Nanobody variants against the MIP18 family-like domain-containing protein

Target sequence: MIEELSEENVRKILSVVKHPAIDRSLLDLGILKKITVEESRVIITLALPFSGIPKQIEDYLAHSVREPIKNLGYEVEVKTTVMNQEELQKFLAMEKEAWGI

Starting nanobody, numbered sequentially along the chain: EVQLVESGGRLVRTGGSLRLSCAASGFTFGIGFMGWFRQAPGKEREVVAAIGSNGDFTWHADSVKGRFTISRDNAKNTVYLQMNSLKPEDTAVYYCAAAKRYFFDAEGWDYWGQGTQVTVSS

In silico complex, binder last:
């Protein structure tokens, strides 16, 4: 049983979670924006590059970050927001690199 | 040049089965979304199923859920649509499509095949 969970530990656990369509981790893409660890609860904020992302994709992303932490026995809340301009430019550059353009 | 080539469309009887194939070339397969759309006469092209590059994300329209299954073989750069329990209303031209980002409408998809006709008879 993990006795101590930190934002750093959660980030490390989630660092291997990849995007369903981009050969990059959610962390590298900037989608995994913020992690807050409270007593027995983890709050994960996902920053989405566009406001019009289909709900099916949004739900998939939320599930992909929730389950590894939930399986450790913690309550998990996943929040979503939209990337600011700086975050978006980094995302687009990385997406372009992954496509080989 | 990106190319998507569908095959497998034909005439089948109601209740029959059919597997469509889509061979992809000209881009890094395993990036983006692949999907199947269909267009019946006089209707707009509609999404039938979609699959993400890692194969874990799949989606099927309610009208085909439980009957159609999308899958992919990244080693062959090929996406499949297994169609079971076919009905006359499944009659349409079926299109393979690819996109960097998944959207429900056709405008969000970047690349398209030529289409393959599926006809389901009574």
């Amino acid at each position: 049983m993990i006795e101590e969970l930190s934002e750093e530990n959660v980030r490390k656990i989630l660092s291997v979670v990849k995007h369903p369509a981009i050969d990059r981790s959610l962390l590298d893409l900037g989608i995994l924006k913020k992690i807050t660890v409270e007593e027995s609860r983890v709050i994960i904020t996902l920053a989405l590059p566009f406001s019009g992302i289909p709900k099916q994709i949004e739900d998939y992303l939320a599930h992909s970050v929730r389950e590894p932490i939930k399986n450790l026995g913690y309550e998990v809340e996943v929040k979503t927001t939209v990337m600011n301009q700086e975050e978006l430019q980094k995302f687009l550059a990385m997406e372009k690199e992954a496509w080989g353009i | 040049e990106v190319q998507l080539v569908e095959s497998g469309g034909r005439l089948v009887r109601t209740g029959g089965s059919l597997r469509l194939s889509c061979a992809a070339s000209g881009f890094t397969f395993g990036i983006g979304f692949m999907g199947w759309f269909r267009q019946a006469p006089g209707k707009e092209r509609e999404v039938v199923a979609a699959i993400g590059s890692n194969g874990d994300f799949t989606w099927h329209a309610d009208s085909v859920k439980g009957r159609f299954t999308i899958s992919r073989d990244n080693a062959k750069n090929t996406v499949y649509l297994q169609m079971n329990s076919l009905k006359p209303e499944d009659t349409a031209v079926y299109y393979c499509a690819a996109a960097k980002r998944y959207f429900f409408d056709a405008e969000g998809w970047d690349y398209w095949g030529q289409g393959t006709q599926v006809t389901v008879s009574s």

All structures and binding outcomes here are computed predictions, with no laboratory measurement behind them.

1. Problem: Gly52 in the binder's CDR2 only grazes target Pro20. How does Gly52→Phe compare with the reference, the best design so far and for now the starting nanobody? Solution: The variant scores below it and is set aside. Its position on the target is uncertain, but a phenyl ring may not fit where glycine sits.

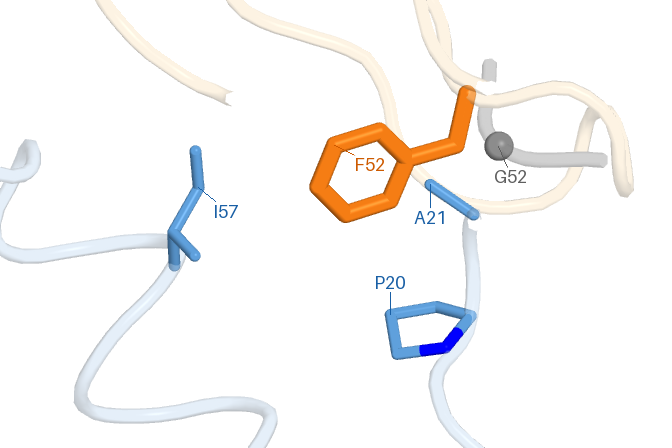
Gly52→Phe, with the old residue in gray, the new side chain in orange and target Pro20, Ala21 and Ile57 in blue. Dashes in these pictures mark polar contacts in a single prediction; the description keeps to bonds found in a majority of the models.

2. Problem: Binder Tyr102, in CDR3, rests against target Pro54 and Ile57. What does Tyr102→Ser do? Solution: It scores about level with the reference, which stays. The binder shifts, and Ser102 meets target Ile22 and hydrogen-bonds to Glu95. Binder Phe103 reaches target Pro49 and Phe50, while other contacts lapse, including binder Phe57 with target Gln56. The gains and losses may cancel.

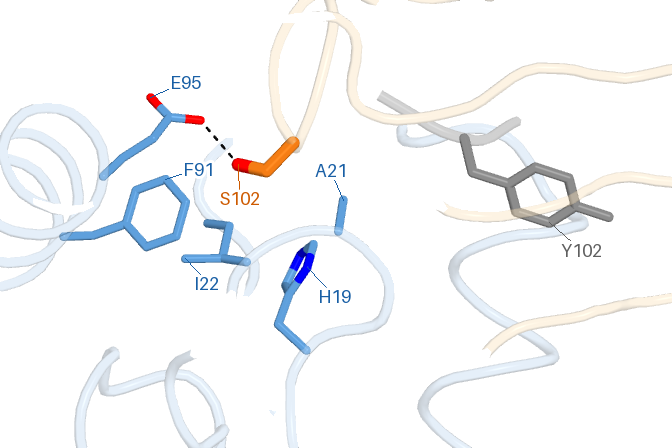
Tyr102→Ser near target Ile22 and Glu95, with the old binder laid onto the new pose.

3. Problem: Phe57 in the binder's CDR2 lies against Gln56, Ile57 and Tyr60 on a target helix. How does Phe57→Met fare? Solution: The modelled interface deteriorates. No reliable placement emerges, though flexible methionine plausibly covers this patch less well than a flat, rigid ring.

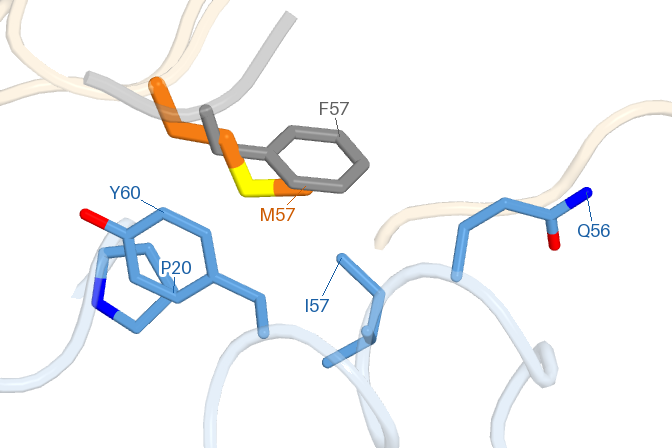
Phe57→Met beside target Gln56, Ile57 and Tyr60.

4. Problem: What happens when Phe57→Arg replaces the same binder ring, next to target Gln56, Ile57 and Tyr60? Solution: This variant scores far below the reference. Its contacts cannot be assigned with confidence. A likely cost is trading the ring for a charge that is hard to bury beside nonpolar target Ile57.

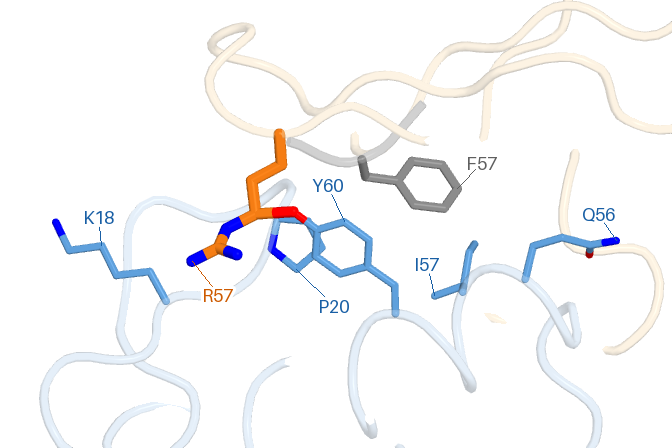
Phe57→Arg with target Lys18, Pro20, Gln56, Ile57 and Tyr60.

5. Problem: Binder Ser53, in CDR2, hydrogen-bonds to the backbone of target Pro20 and Ala21. What follows from Ser53→Asp? Solution: The result is a score below the reference. The binding geometry is unresolved, but aspartate cannot donate a hydrogen bond as serine's hydroxyl does, and its charge may sit poorly near backbone carbonyls.

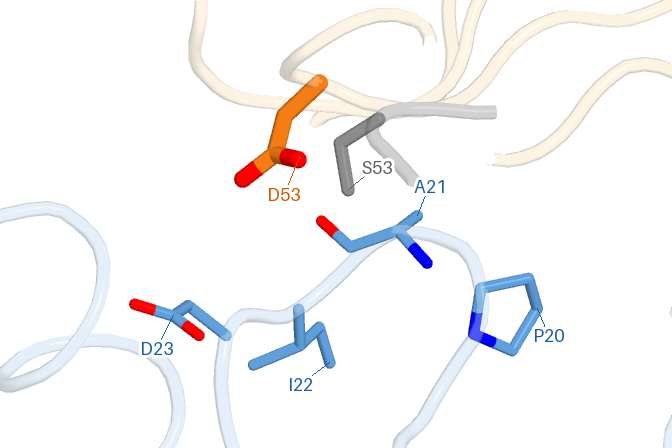
Ser53→Asp beside target Pro20, Ala21, Ile22 and Asp23.

6. Problem: Gly32 in the binder's CDR1 shares a main-chain hydrogen bond with target Ala21. How does Gly32→Phe affect the design? Solution: The modelled interface deteriorates sharply. With no trustworthy pose, the reason is an inference: the two backbones may approach too closely to admit a large side chain.

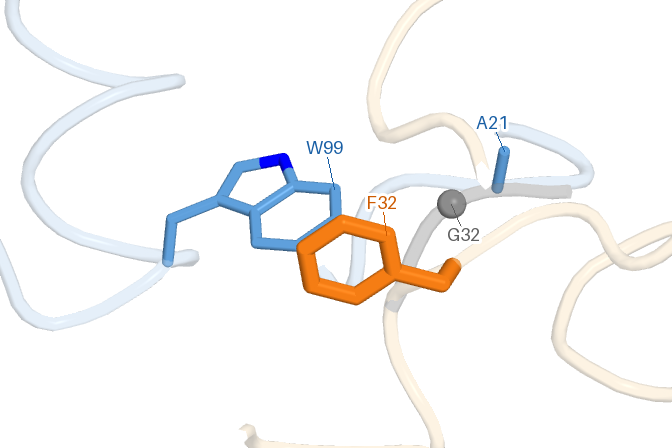
Gly32→Phe laid onto the earlier design's pose, with target Ala21 and Trp99.

7. Problem: Binder Arg101, in CDR3, touches target Phe50 and forms a salt bridge with Glu95. Where does Arg101→His rank? Solution: It roughly ties with the reference and is not carried forward. Histidine keeps the Phe50 contact and hydrogen-bonds to Glu95, while binder Phe27 gains contact with target Trp99. A hydrogen bond can apparently stand in for the salt bridge.

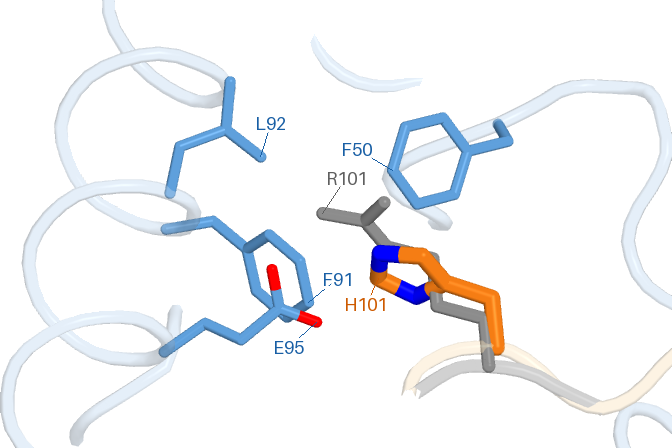
Arg101→His with target Phe50, Phe91, Leu92 and Glu95.

8. Problem: Lys100 in the binder's CDR3 leans on target Trp99. What is the effect of Lys100→Ile? Solution: The variant scores below the reference. It cannot be placed reliably, but a short, branched side chain may lack lysine's reach along the indole ring, and it has no positive charge to offer.

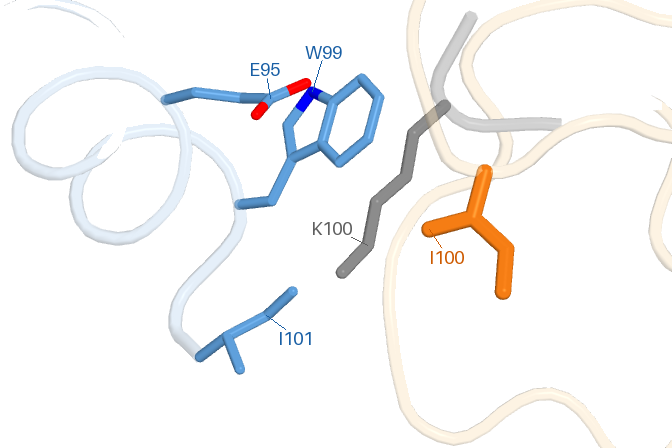
Lys100→Ile near target Glu95, Trp99 and Ile101.

9. Problem: How does Lys100→Trp, an aromatic replacement for the binder lysine against target Trp99, compare? Solution: Here too the modelled interface deteriorates, and the new contacts are uncertain. Both mutations at this position remove a flexible, positive side chain, which may suit a tryptophan surface with acidic target Glu95 nearby.

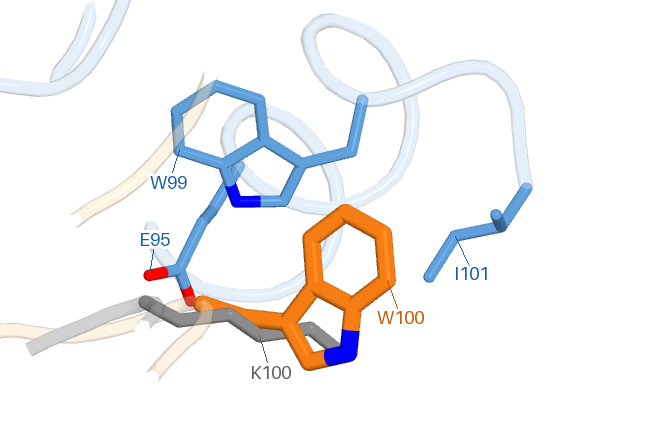
Lys100→Trp near target Glu95, Trp99 and Ile101.

10. Problem: Binder Arg101 engages both target Phe50 and Glu95. What does Arg101→Leu bring? Solution: Leucine scores below the reference. No dependable pose is available, but this side chain can form neither arginine's salt bridge nor histidine's hydrogen bond, suggesting that a polar link to Glu95 matters.

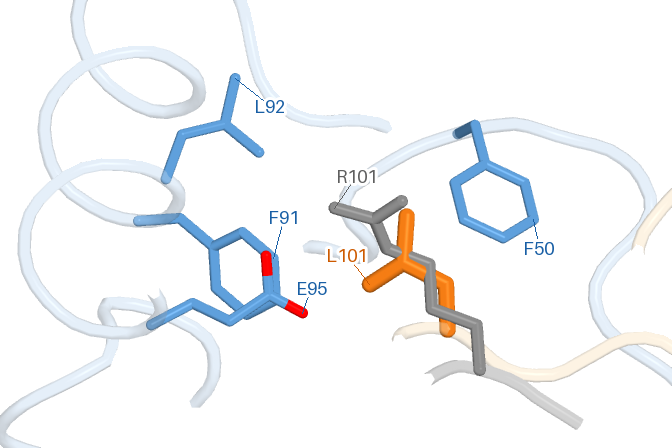
Arg101→Leu with target Phe50, Phe91, Leu92 and Glu95.

11. Problem: Ile31 in the binder's CDR1 sits against Ala98 and Trp99 on a target helix. How does Ile31→Pro turn out? Solution: The modelled interface deteriorates. The arrangement of the complex is unclear. Proline restricts the backbone and might disturb the hydrogen bond between neighboring Gly32 and target Ala21.

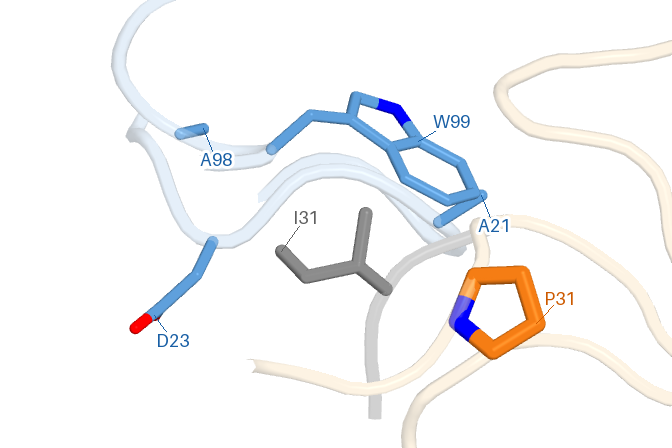
Ile31→Pro laid onto the earlier design's pose, with target Ala21, Ala98 and Trp99.

12. Problem: Phe57→Tyr adds a hydroxyl to the binder ring that contacts target Gln56, Ile57 and Tyr60. What is the outcome? Solution: The variant scores below the reference. Its placement is in doubt, but since the ring is retained, the hydroxyl itself may be awkward to accommodate.

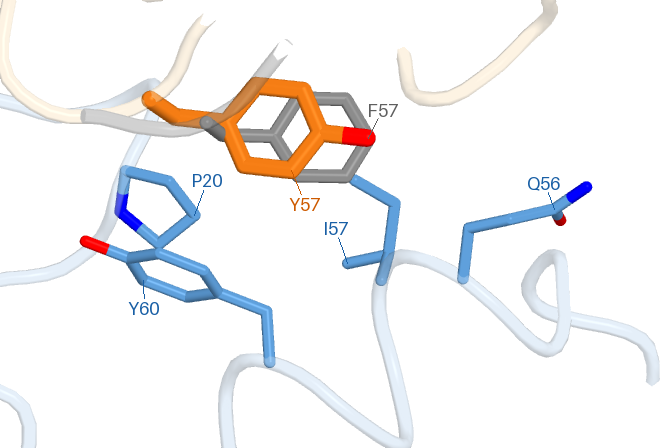
Phe57→Tyr beside target Pro20, Gln56, Ile57 and Tyr60.

13. Problem: What if Phe57→Ser puts a small polar residue where the binder meets target Gln56, Ile57 and Tyr60? Solution: Serine also scores below the reference, which is still the starting nanobody. No convincing pose results. Serine is probably too small and polar to cover the surface that phenylalanine does.

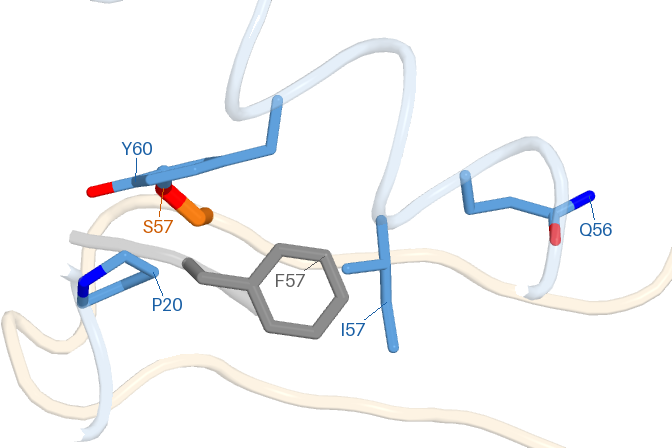
Phe57→Ser beside target Pro20, Gln56, Ile57 and Tyr60.

14. Problem: Binder Phe33, in CDR1, touches target Ala21 and Ile57. How does Phe33→Tyr fare? Solution: The modelled interface improves greatly, and this variant becomes the reference. Tyr33 touches the same residues, so the contacts do not explain the gain. Its hydroxyl may suit the local environment, but no new hydrogen bond to the target appears.

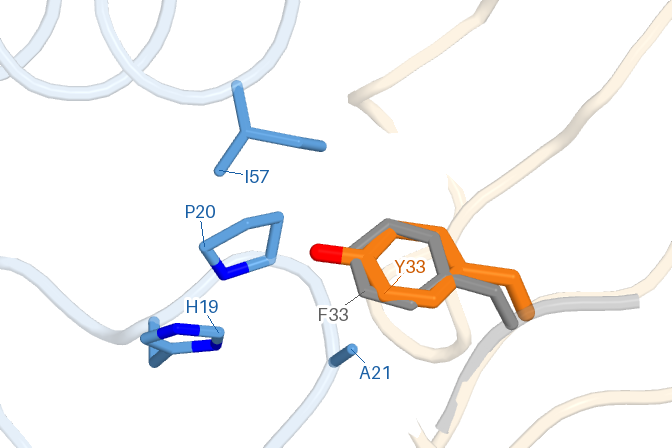
Phe33→Tyr with target His19, Pro20, Ala21 and Ile57.

15. Problem: With Tyr33 in place, what does Arg101→Tyr do at the binder position that contacts target Phe50 and Glu95? Solution: It scores far below the reference. Tyrosine still meets Phe50 but makes no link to Glu95. Binder Asn54 and Asp56 also lose their hydrogen bonds to target Tyr60, although Asn54 gains one to the backbone of target His19. As with leucine, losing Glu95 is a likely contributor.

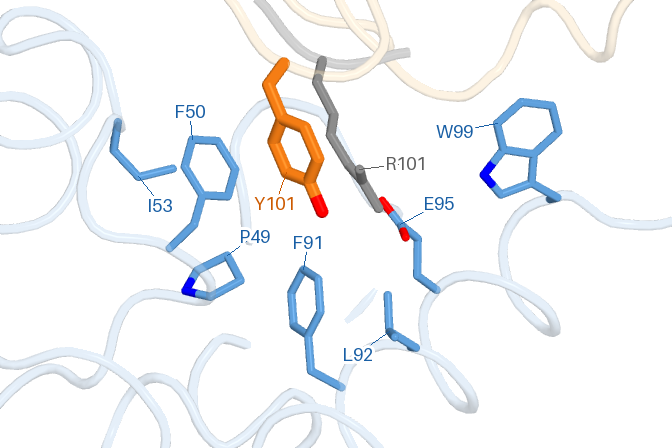
Arg101→Tyr among target Phe50, Phe91, Leu92, Glu95 and Trp99.

16. Problem: Phe104 in the binder's CDR3 rests on target Gln56. Where does Phe104→Asn rank? Solution: The variant scores above the reference and replaces it. Asn104 hydrogen-bonds to Gln56, and binder Tyr102 now touches and hydrogen-bonds to that glutamine too. This side of the polar residue seems better matched by an amide than by a phenyl ring.

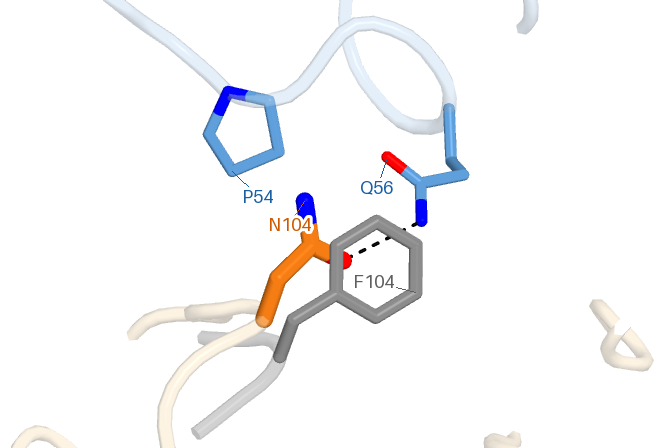
Phe104→Asn beside target Pro54 and Gln56.

17. Problem: Binder Asn54, in CDR2, lies against target Pro20, shares a main-chain hydrogen bond with it and also hydrogen-bonds to target Tyr60. What comes of Asn54→Arg? Solution: The score is essentially unchanged, so the reference keeps asparagine. Arg54 instead touches target Lys18 and hydrogen-bonds to the His19 backbone, while binder Ser53 loses its bond to target Ala21. The new contacts along this loop may simply offset those given up.

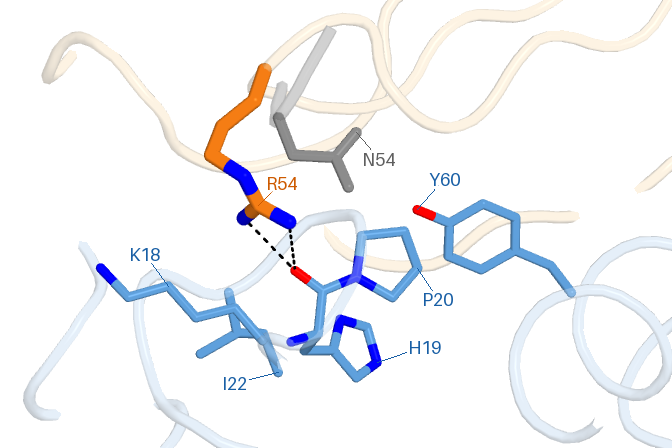
Asn54→Arg with target Lys18, His19, Pro20 and Tyr60.

18. Problem: In the current reference, binder Ile31 contacts target Ile22, Ala98 and Trp99. What is the effect of Ile31→Ser? Solution: The modelled interface improves, and the mutation joins the reference. Ser31 stays against Ala98 and hydrogen-bonds to its backbone, while binder Lys100 gains contact with target Glu95. A well-placed hydrogen bond appears to outweigh the lost nonpolar contacts.

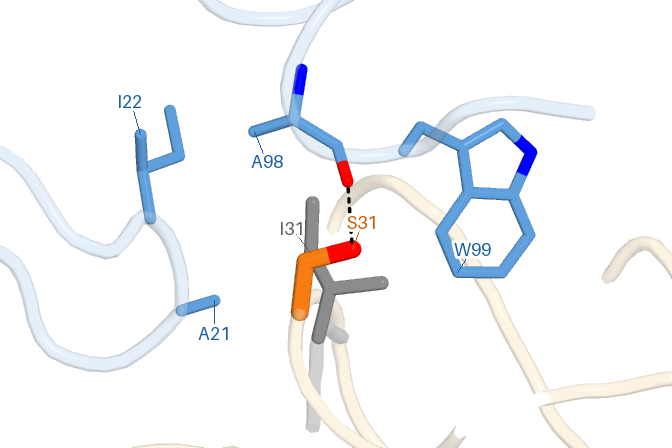
Ile31→Ser near target Ala21, Ile22, Ala98 and Trp99.

19. Problem: Binder Phe57 now touches target Pro20, Gln56, Ile57 and Tyr60. How does Phe57→Tyr behave in a binder carrying Ser31, Tyr33 and Asn104? Solution: It scores far below the reference. Tyr57 loses Gln56 but keeps the other contacts. Binder Asn54 and Asp56 no longer hydrogen-bond to target Tyr60, with Asn54 bonding to the target's His19 backbone instead, and binder Ser31 switches its bond from target Ala98 to Ala21. The hydroxyl may unsettle a closely fitted patch.

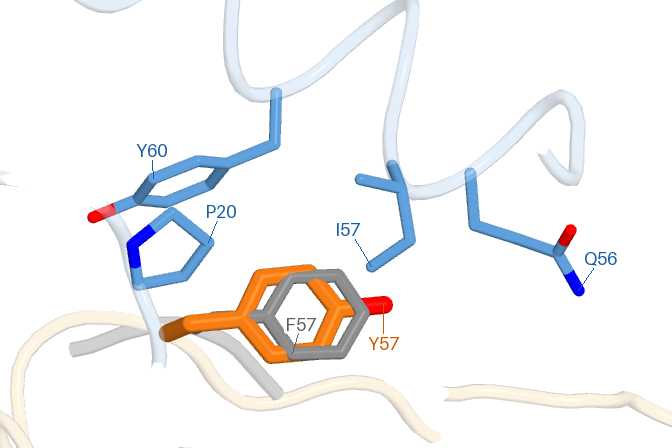
Phe57→Tyr with target Pro20, Gln56, Ile57 and Tyr60.

The best design overall carries Ile31→Ser/Phe33→Tyr/Phe104→Asn. It scores far above the starting nanobody, and its interface is predicted with confidence.

Final sequence: EVQLVESGGRLVRTGGSLRLSCAASGFTFGSGYMGWFRQAPGKEREVVAAIGSNGDFTWHADSVKGRFTISRDNAKNTVYLQMNSLKPEDTAVYYCAAAKRYFNDAEGWDYWGQGTQVTVSS

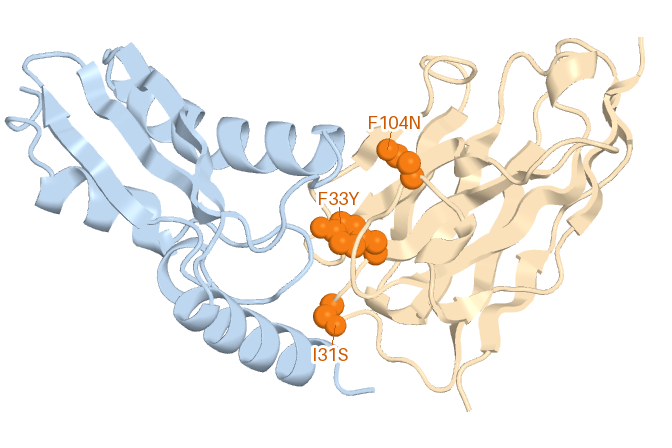
The whole final complex, with the target in pale blue, the binder in pale orange and the side chains that differ from the start as orange spheres.

Against this target, the predictions favor a close backbone approach to the Pro20–Ala21 loop, with glycine at binder positions 32 and 52 and serine at 53. Around target Ile57 they favor aromatic rings, chosen site by site: tyrosine at binder position 33, but phenylalanine at 57, where every replacement tried scores lower.

Elsewhere they favor polar partners. Binder position 101 does best when it both touches target Phe50 and bonds to Glu95, as arginine and histidine do, and binder Lys100 suits target Trp99. Binder Ser31 and Asn104 supply hydrogen bonds to the target's Ala98 backbone and Gln56, respectively. The bonds from binder Asn54 and Asp56 to target Tyr60 look worth keeping, although the binder tolerates arginine at 54, as it does serine at 102, with rearranged contacts.

In the binder, the predictions disfavor bulky rings at 32 and 52, proline at 31, aspartate at 53, hydrophobic replacements for Lys100, and side chains at 101 that give up target Glu95.